# Fitting a helical minibinder to a DUF3501 protein

How can a small protein cover greasy side chains while satisfying the charged groups beside them? This site on the DUF3501 domain-containing protein from Clostridiales Family XVII. Incertae Sedis mixes both across helices, strands and loops, and the binder must meet them with three helices and 63 residues. All structures and binding changes here are computational predictions, not observations.

Target sequence: MKPLTLSDIMDIRDYERARDHIRRQVIALKKVRRVGIGPRVSVVFENRETMKFQIQEMCRIEHIVDPALVQQEIDVYNDLLPEGLAIGATLLIELVQQDDMPAILKELSGLEETVWLTFGDQKVHAEAELGRSTEEKTSTVHYLTFRFTPAQRQALAETDRAELVTTHPAYSYRTPLAPTTVASLVADLLES

Starting binder: MDEELERDYRAEFLKIFNLIPNNDELKKRVYEEFKEKAIEEGATEEDIYKVYQEVVKMIKAQQ

In silico complex, binder last:
């Protein structure tokens, strides 16, 4: 995907006027791009629109208007938008009040290294950003990259079955992707 | 609170708070900003506050 630039980021006053509309569009987009894997984990496949929204929200909340500072925010999020035949994703570990959070985060250490996208006879391993887990615990958010060969892009476009898979000893699940989810991913890969 | 709406706000807080793990004042500002919108979408103040507190606890547990 192409990186974001200052020209992609709205002036704060224009953004505030459009925010409700933009937020509703992003919520609808996330319904297609969020996939639950078992009872505690979801993966959100990111693209330019989801990252642009997050940049604009952070700038709004922190009252960042200086173009140099806005560019710094853009640079952080561009690291999460891989160029070429690749899709970035956010892995979320979703816990609630009644959970033993420290015990679960310890148990799930290394989960981010066990994520796969499978379709036909293809398997794509998600590359996780380093430094978010130790032997003793994991973070609740991990940044993943799925990289495709041209043959894998074609196989994804033609598949009638794609699955997101975890193979962690304490968290082994597979979840089918909706056809609309697959179409959304293929559309992003065609823009690469 | 609707389960889809709760999940959406939990995910939003998780993503933002992981970027500011040690800035409790900014976390509270994010909560206040999102609370107003969540109430317009049908959440109760109690429900959105519970989600906010759960995410704060998650951030602390991972540190």
């Amino acid at each position: 995907m192409k990186p974001l630039t200052l020209s992609d980021i709205m002036d704060i006053r224009d953004y505030e006027r459009a925010r409700d509309h933009i937020r509703r569009q992003v919520i609808a987009l996330k319904k297609v791009r969020r996939v639950g894997i078992g009872p505690r984990v979801s993966v959100v496949f990111e693209n330019r629109e989801t990252m642009k929204f997050q940049i604009q929200e952070m700038c709004r909340i922190e009252h960042i208007v200086d173009p140099a500072l806005v560019q710094q925010e853009i640079d952080v999020y561009n690291d999460l938008l891989p160029e070429g035949l690749a899709i970035g994703a956010t892995l979320l570990i979703e816990l609630v009040q009644q959970d033993d959070m420290p015990a679960i985060l310890k148990e799930l250490s290394g989960l981010e290294e066990t994520v796969w996208l499978t379709f036909g006879d293809q398997k794509v391993h998600a590359e996780a950003e380093l430094g978010r887990s130790t032997e003793e615990k994991t973070s609740t958010v991990h940044y993943l990259t799925f990289r495709f060969t041209p043959a894998q892009r074609q196989a994804l476009a033609e598949t009638d079955r794609a699955e997101l898979v975890t193979t962690h000893p304490a968290y082994s699940y597979r979840t089918p992707l909706a056809p609309t989810t697959v179409a959304s991913l293929v559309a992003d890969l065609l823009e690469s | 609170m609707d389960e889809e709406l709760e999940r959406d706000y939990r995910a939003e807080f998780l993503k933002i708070f992981n970027l500011i793990p040690n800035n409790d004042e900014l976390k509270k500002r994010v909560y206040e900003e999102f609370k107003e919108k969540a109430i317009e979408e049908g959440a109760t103040e109690e429900d959105i506050y519970k989600v906010y507190q759960e995410v704060v606890k998650m951030i602390k547990a991972q540190q």

Each variant is made from, and compared with, the current lead, the best design so far.

## p.Phe34Tyr

Binder Phe34, on helix 2, only grazes target Arg19, Glu57 and Ile61. What does adding a hydroxyl do?

Computed binding goes up, and this variant becomes the current lead. Tyr34 hydrogen-bonds to target Glu57, while binder Ile16 and Leu26 gain contact with target Ile61. The hydroxyl probably anchors a previously loose ring.

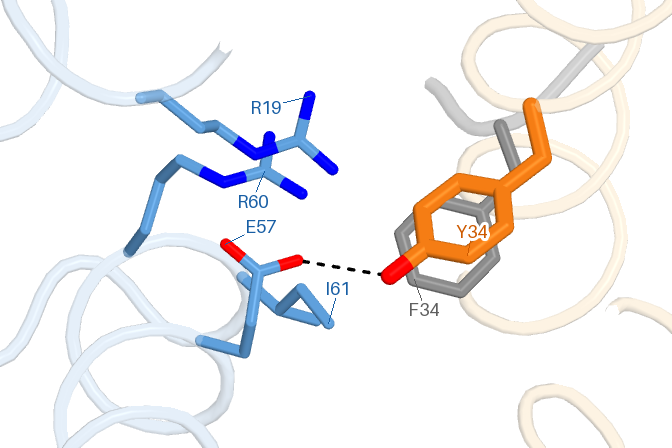
The p.Phe34Tyr site, with the old side chain gray, the new one orange, and target Arg19, Glu57, Arg60 and Ile61 blue. Each close-up shows one of several predicted models, with close polar atoms joined by dashes; the text counts only contacts that most of the models share.

## p.Glu54Lys/p.Met58Tyr

On helix 3, binder Glu54 touches target Val96 and hydrogen-bonds to the Gln97 backbone, while binder Met58 lies against target Glu94, Leu95, Met101 and Thr140. What follows from a charge reversal plus an aromatic ring?

Predicted binding is about unchanged, and the current lead stays. The binder sits differently, however, with Lys54 forming a salt bridge to target Glu62 and Tyr58 meeting target Ile61. These contacts may compensate for those lost.

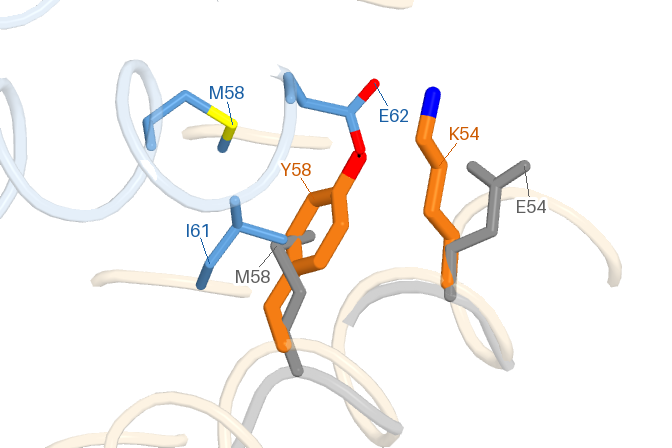
The p.Glu54Lys/p.Met58Tyr variant near target Met58, Ile61 and Glu62, with the old binder laid onto the new pose.

## p.Asn18His

Binder Asn18, on helix 1, hydrogen-bonds to target Arg132, Ser139 and Thr140 and touches Val141. How does histidine compare?

The mutation is predicted to be tolerated, but is not kept. His18 still touches target Val141 and hydrogen-bonds to Tyr143, apparently trading one polar arrangement for a comparable one.

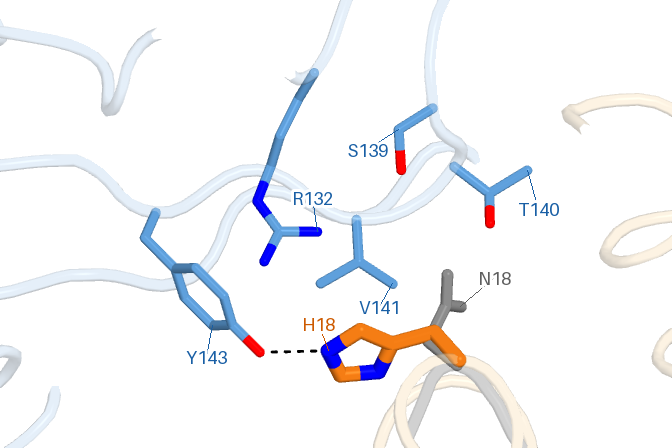
The p.Asn18His site with target Arg132, Ser139, Thr140, Val141 and Tyr143.

## p.Glu54Asp

Binder Glu54 rests against the target loop at Val96 and Gln97. Does shortening the acid matter?

The variant ranks about level, so Glu54 stays. Asp54 retains the contact with target Val96 and the hydrogen bond to the Gln97 backbone, and also bonds to that residue's side chain. Either length seems to reach this loop.

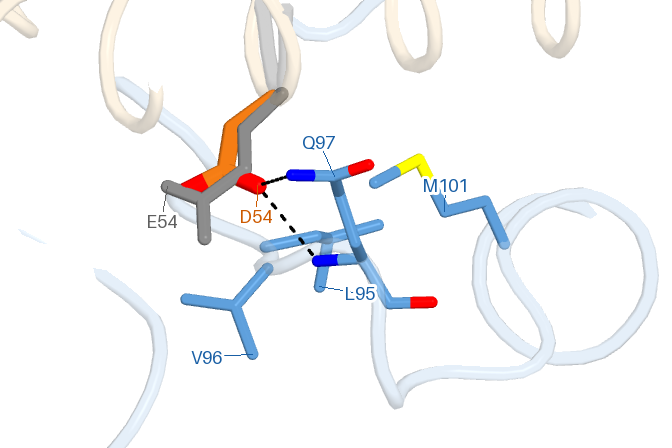
The p.Glu54Asp site with target Leu95, Val96, Gln97 and Met101.

## p.Leu14Phe/p.Lys37Ile

Binder Leu14, on helix 1, nestles against target Leu92 and Thr140, and binder Lys37, on helix 2, forms a salt bridge with target Asp20. What if the first grows and the second loses its charge?

Computed binding goes down sharply, and both mutations are dropped. The binder cannot be placed reliably, so no new contacts explain the result. Crowding by the ring and loss of the salt bridge are both plausible causes.

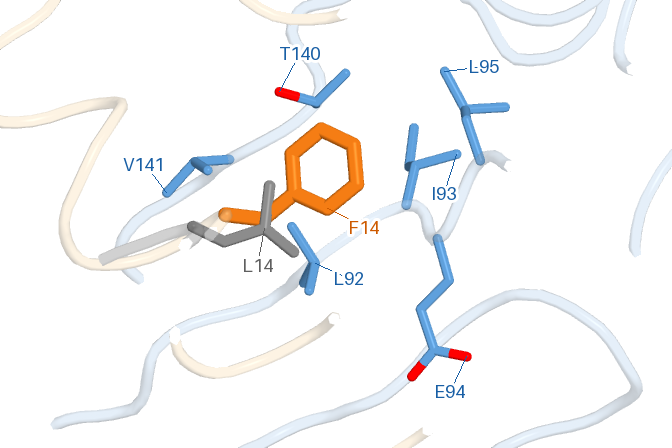
The p.Leu14Phe site with target Leu92, Ile93, Glu94, Leu95, Thr140 and Val141.

## p.Leu14Phe/p.Ile16Leu

The same replacement of binder Leu14, beside target Leu92 and Thr140, now accompanies a mutation of binder Ile16, which contacts target Met58 and Ile61. How does this pair fare?

Predicted binding is reduced, and the current lead stands. Phe14 keeps leucine's partners, but Leu16 loses isoleucine's and merely brushes target Gln54. Lost hydrophobic contact may be responsible. Phe14 is also suspect, since both variants carrying it rank lower, but neither isolates it.

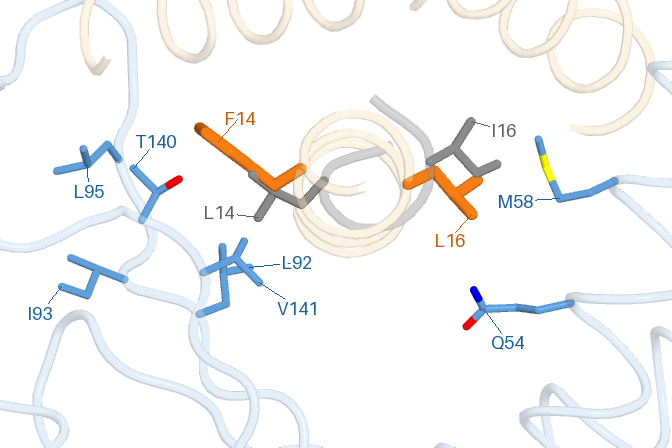
The p.Leu14Phe/p.Ile16Leu sites with target residues including Gln54, Met58, Leu92 and Thr140.

## p.Arg7Gly

Binder Arg7, early in helix 1, lies against target Arg34, bringing positive charges together. What does removing the side chain do?

The modelled interaction stays about as strong, and the mutation is not kept. The Gly7 backbone hydrogen-bonds to target Arg34. Any relief of repulsion may be offset by glycine's poor helix propensity, or the repulsion may simply be minor.

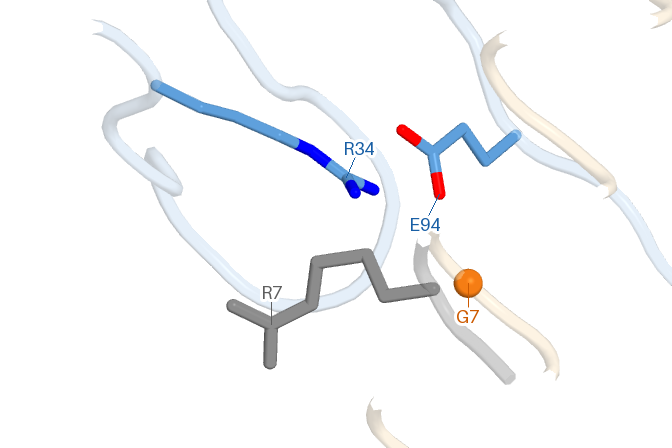
The p.Arg7Gly site with target Arg34 and Glu94.

## p.Lys27Met/p.Tyr34Phe

On helix 2, binder Lys27 has no lasting target contact, whereas Tyr34 hydrogen-bonds to target Glu57. What happens when both become less polar?

The variant ranks lower and is set aside. Met27 finds no steady partner either, Phe34 cannot make the hydrogen bond, and binder Ile16 and Leu26 lose contact with target Ile61. This mirrors p.Phe34Tyr, making the missing hydroxyl the likely cause, although Met27 could contribute.

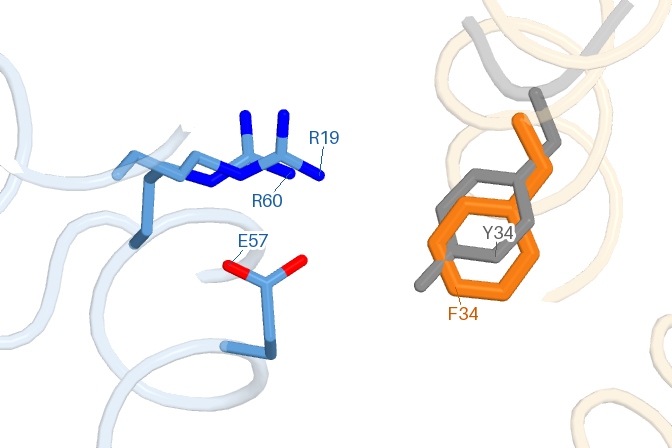
The p.Tyr34Phe site with target Arg19, Glu57 and Arg60.

## p.Met58Glu

Binder Met58 sits among target Glu94, Leu95, Met101 and Thr140. What is the effect of an acid here?

Computed binding hardly moves, and the current lead keeps methionine. The binder again adopts another pose, in which Glu58 forms salt bridges with target Arg19 and Arg60, touches Ile61 and lies near the like-charged Glu57. The tie therefore does not show that the original patch accepts a charge.

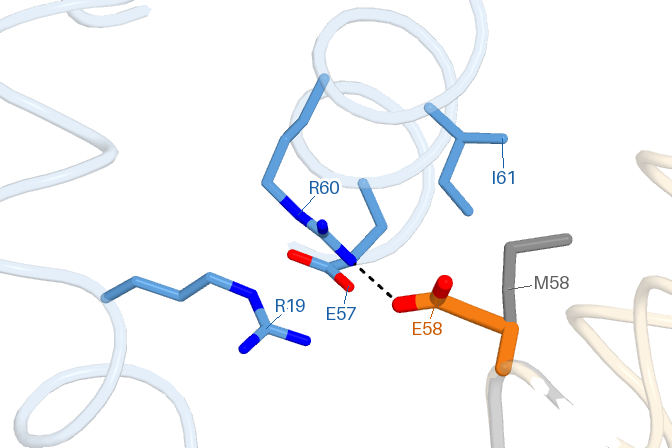
The p.Met58Glu variant near target Arg19, Glu57, Arg60 and Ile61, with the old binder laid onto the new pose.

## p.Arg7Glu

Binder Arg7 faces the similarly charged target Arg34. What does reversing its charge do?

Predicted binding is essentially unchanged, so Arg7 remains. Glu7 does form a salt bridge with target Arg34. With arginine, glycine and glutamate ranking alike, this position probably contributes little, perhaps because water screens its charge.

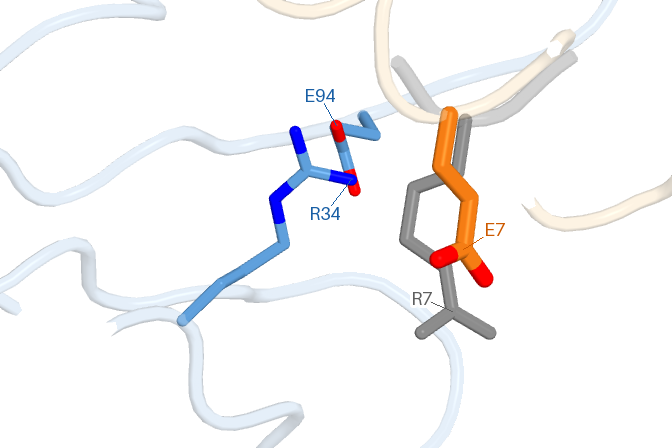
The p.Arg7Glu site with target Arg34 and Glu94.

## p.Lys15Ile/p.Lys37Glu

Binder Lys15, on helix 1, pairs with target Glu46 and touches Thr90, but lies near the positive Lys30. Binder Lys37 pairs with target Asp20. What comes of replacing both lysines?

The modelled interaction gets stronger, and both mutations enter the current lead. Glu37 forms salt bridges with target Arg19 and Arg23, while Ile15 only skims target Gln54, Thr90, Leu92 and Val141. Better charge matching at the arginines and less repulsion from target Lys30 could each help, but their shares cannot be separated.

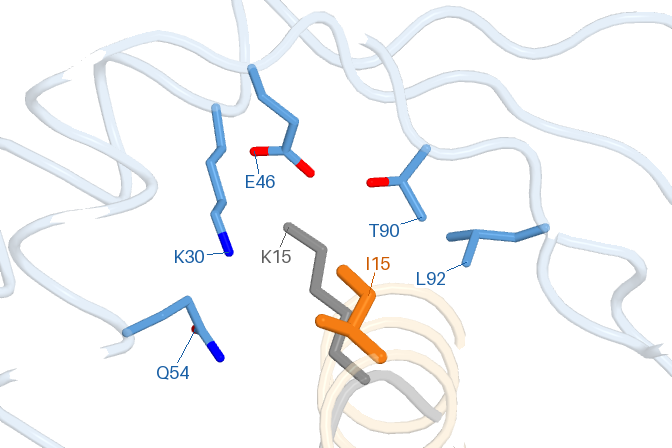
The p.Lys15Ile site with target Lys30, Glu46, Gln54, Thr90 and Leu92.

## p.Met58Ala

Binder Met58 now contacts target Leu95, Met101 and Thr140. What if it is trimmed to a methyl group?

The mutation is predicted to be advantageous and is carried forward. Ala58 keeps only the contact with target Leu95, so contacts alone do not explain the gain. A small residue may let helix 3 settle more comfortably, which would fit the altered poses of the variants carrying tyrosine or glutamate here.

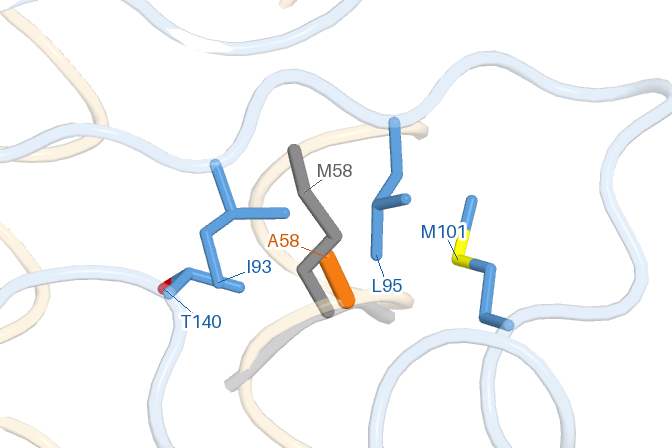
The p.Met58Ala site with target Ile93, Leu95, Met101 and Thr140.

## p.Ile15Leu

Binder Ile15 makes only glancing contact with target Gln54, Thr90, Leu92 and Val141. Does moving its branch point matter?

The variant ranks about the same, and Ile15 stays. Leu15 leans against target Gln54, but the tie suggests that this position does not demand a precise aliphatic shape.

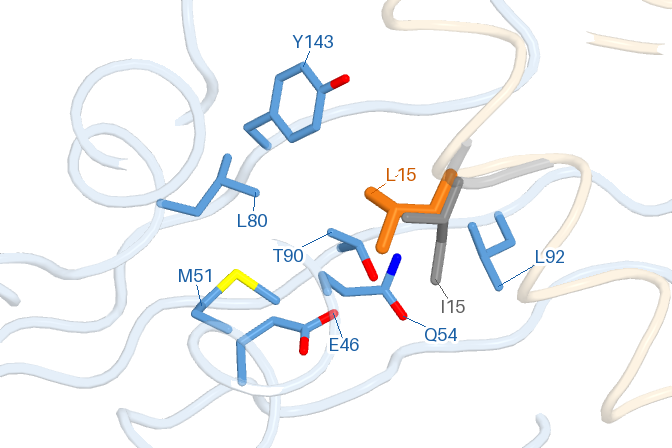
The p.Ile15Leu site with target residues including Glu46, Gln54, Thr90 and Leu92.

## p.Arg10Phe

Binder Arg10, on helix 1, runs alongside target Glu94 and hydrogen-bonds to the Leu95 backbone. How does an aromatic ring do in its place?

The mutation is predicted to be damaging and is discarded. Phe10 touches both target residues but cannot make the hydrogen bond, and binder Ala61 loses contact with target Pro102. This loop probably prefers a positive hydrogen-bond donor to extra hydrophobic surface.

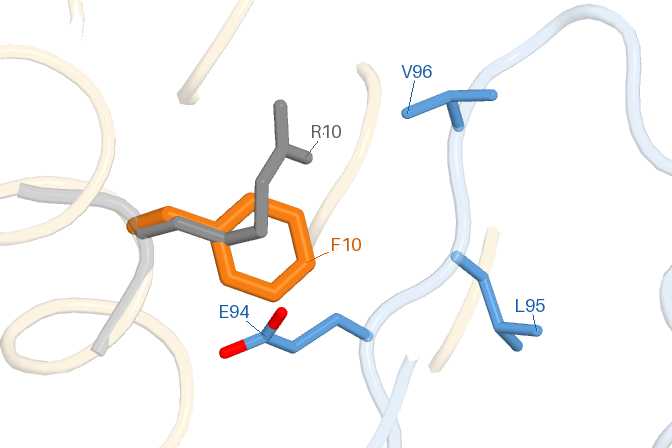
The p.Arg10Phe site with target Glu94, Leu95 and Val96.

## p.Glu12Trp

Binder Glu12, on helix 1, forms a salt bridge with target Lys30. What does exchanging it for a large indole do?

Computed binding holds roughly steady, and the mutation is not adopted. Trp12 lies against target Phe53, Gln54 and Glu57, and this new contact appears to balance the lost salt bridge.

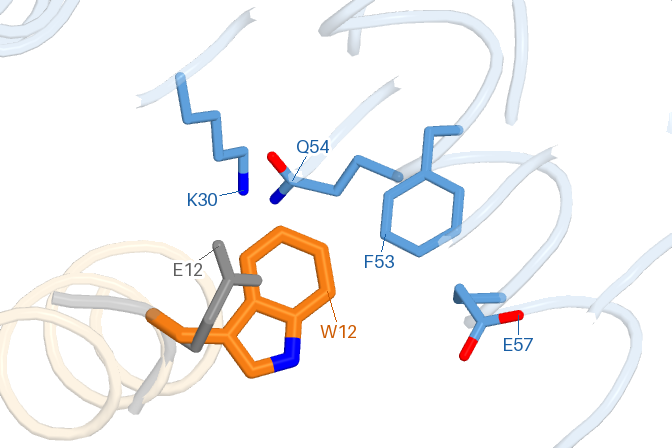
The p.Glu12Trp site with target Lys30, Phe53, Gln54 and Glu57.

## p.Lys15Ile/p.Phe34Tyr/p.Lys37Glu/p.Met58Ala

The best design overall carries these four mutations. It ranks far higher than the start, and its interface is predicted with confidence.

Final binder: MDEELERDYRAEFLIIFNLIPNNDELKKRVYEEYKEEAIEEGATEEDIYKVYQEVVKAIKAQQ

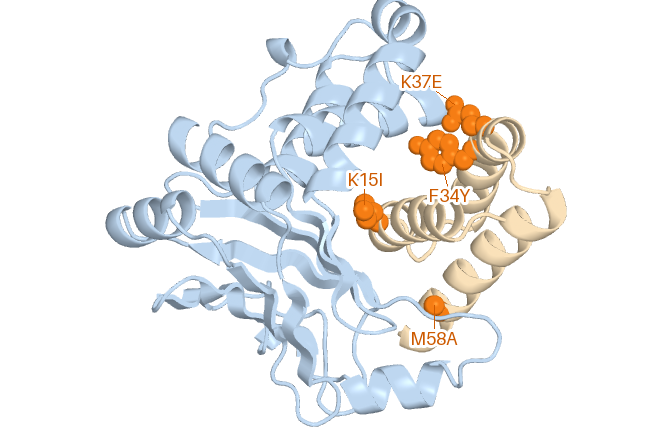
The whole final complex, with the target pale blue, the binder pale orange and the side chains that differ from the start as orange spheres.

## What this target wants from a binder

On binder helix 2, the predictions favor tyrosine at position 34, donating a hydrogen bond to target Glu57. The favored design also sets Glu33, Glu37 and Glu41 against target arginines, although Glu37 is tested only alongside Ile15 and the other two are never varied.

On helix 1, they favor Arg10 for the target Leu95 backbone and, less certainly, Leu14 and Ile16 for the hydrophobic surfaces at target Leu92 and Met58. Binder position 15 accepts isoleucine or leucine, and positions 7, 12 and 18 tolerate the alternatives tried.

On helix 3, they favor a small residue at position 58 against target Leu95, with either acid acceptable at binder position 54.

The predictions argue against phenylalanine at binder positions 10 and 34, and possibly 14. Bulk or charge at position 58 risks a different pose, and a new salt bridge or hydrophobic contact does not by itself ensure better predicted binding.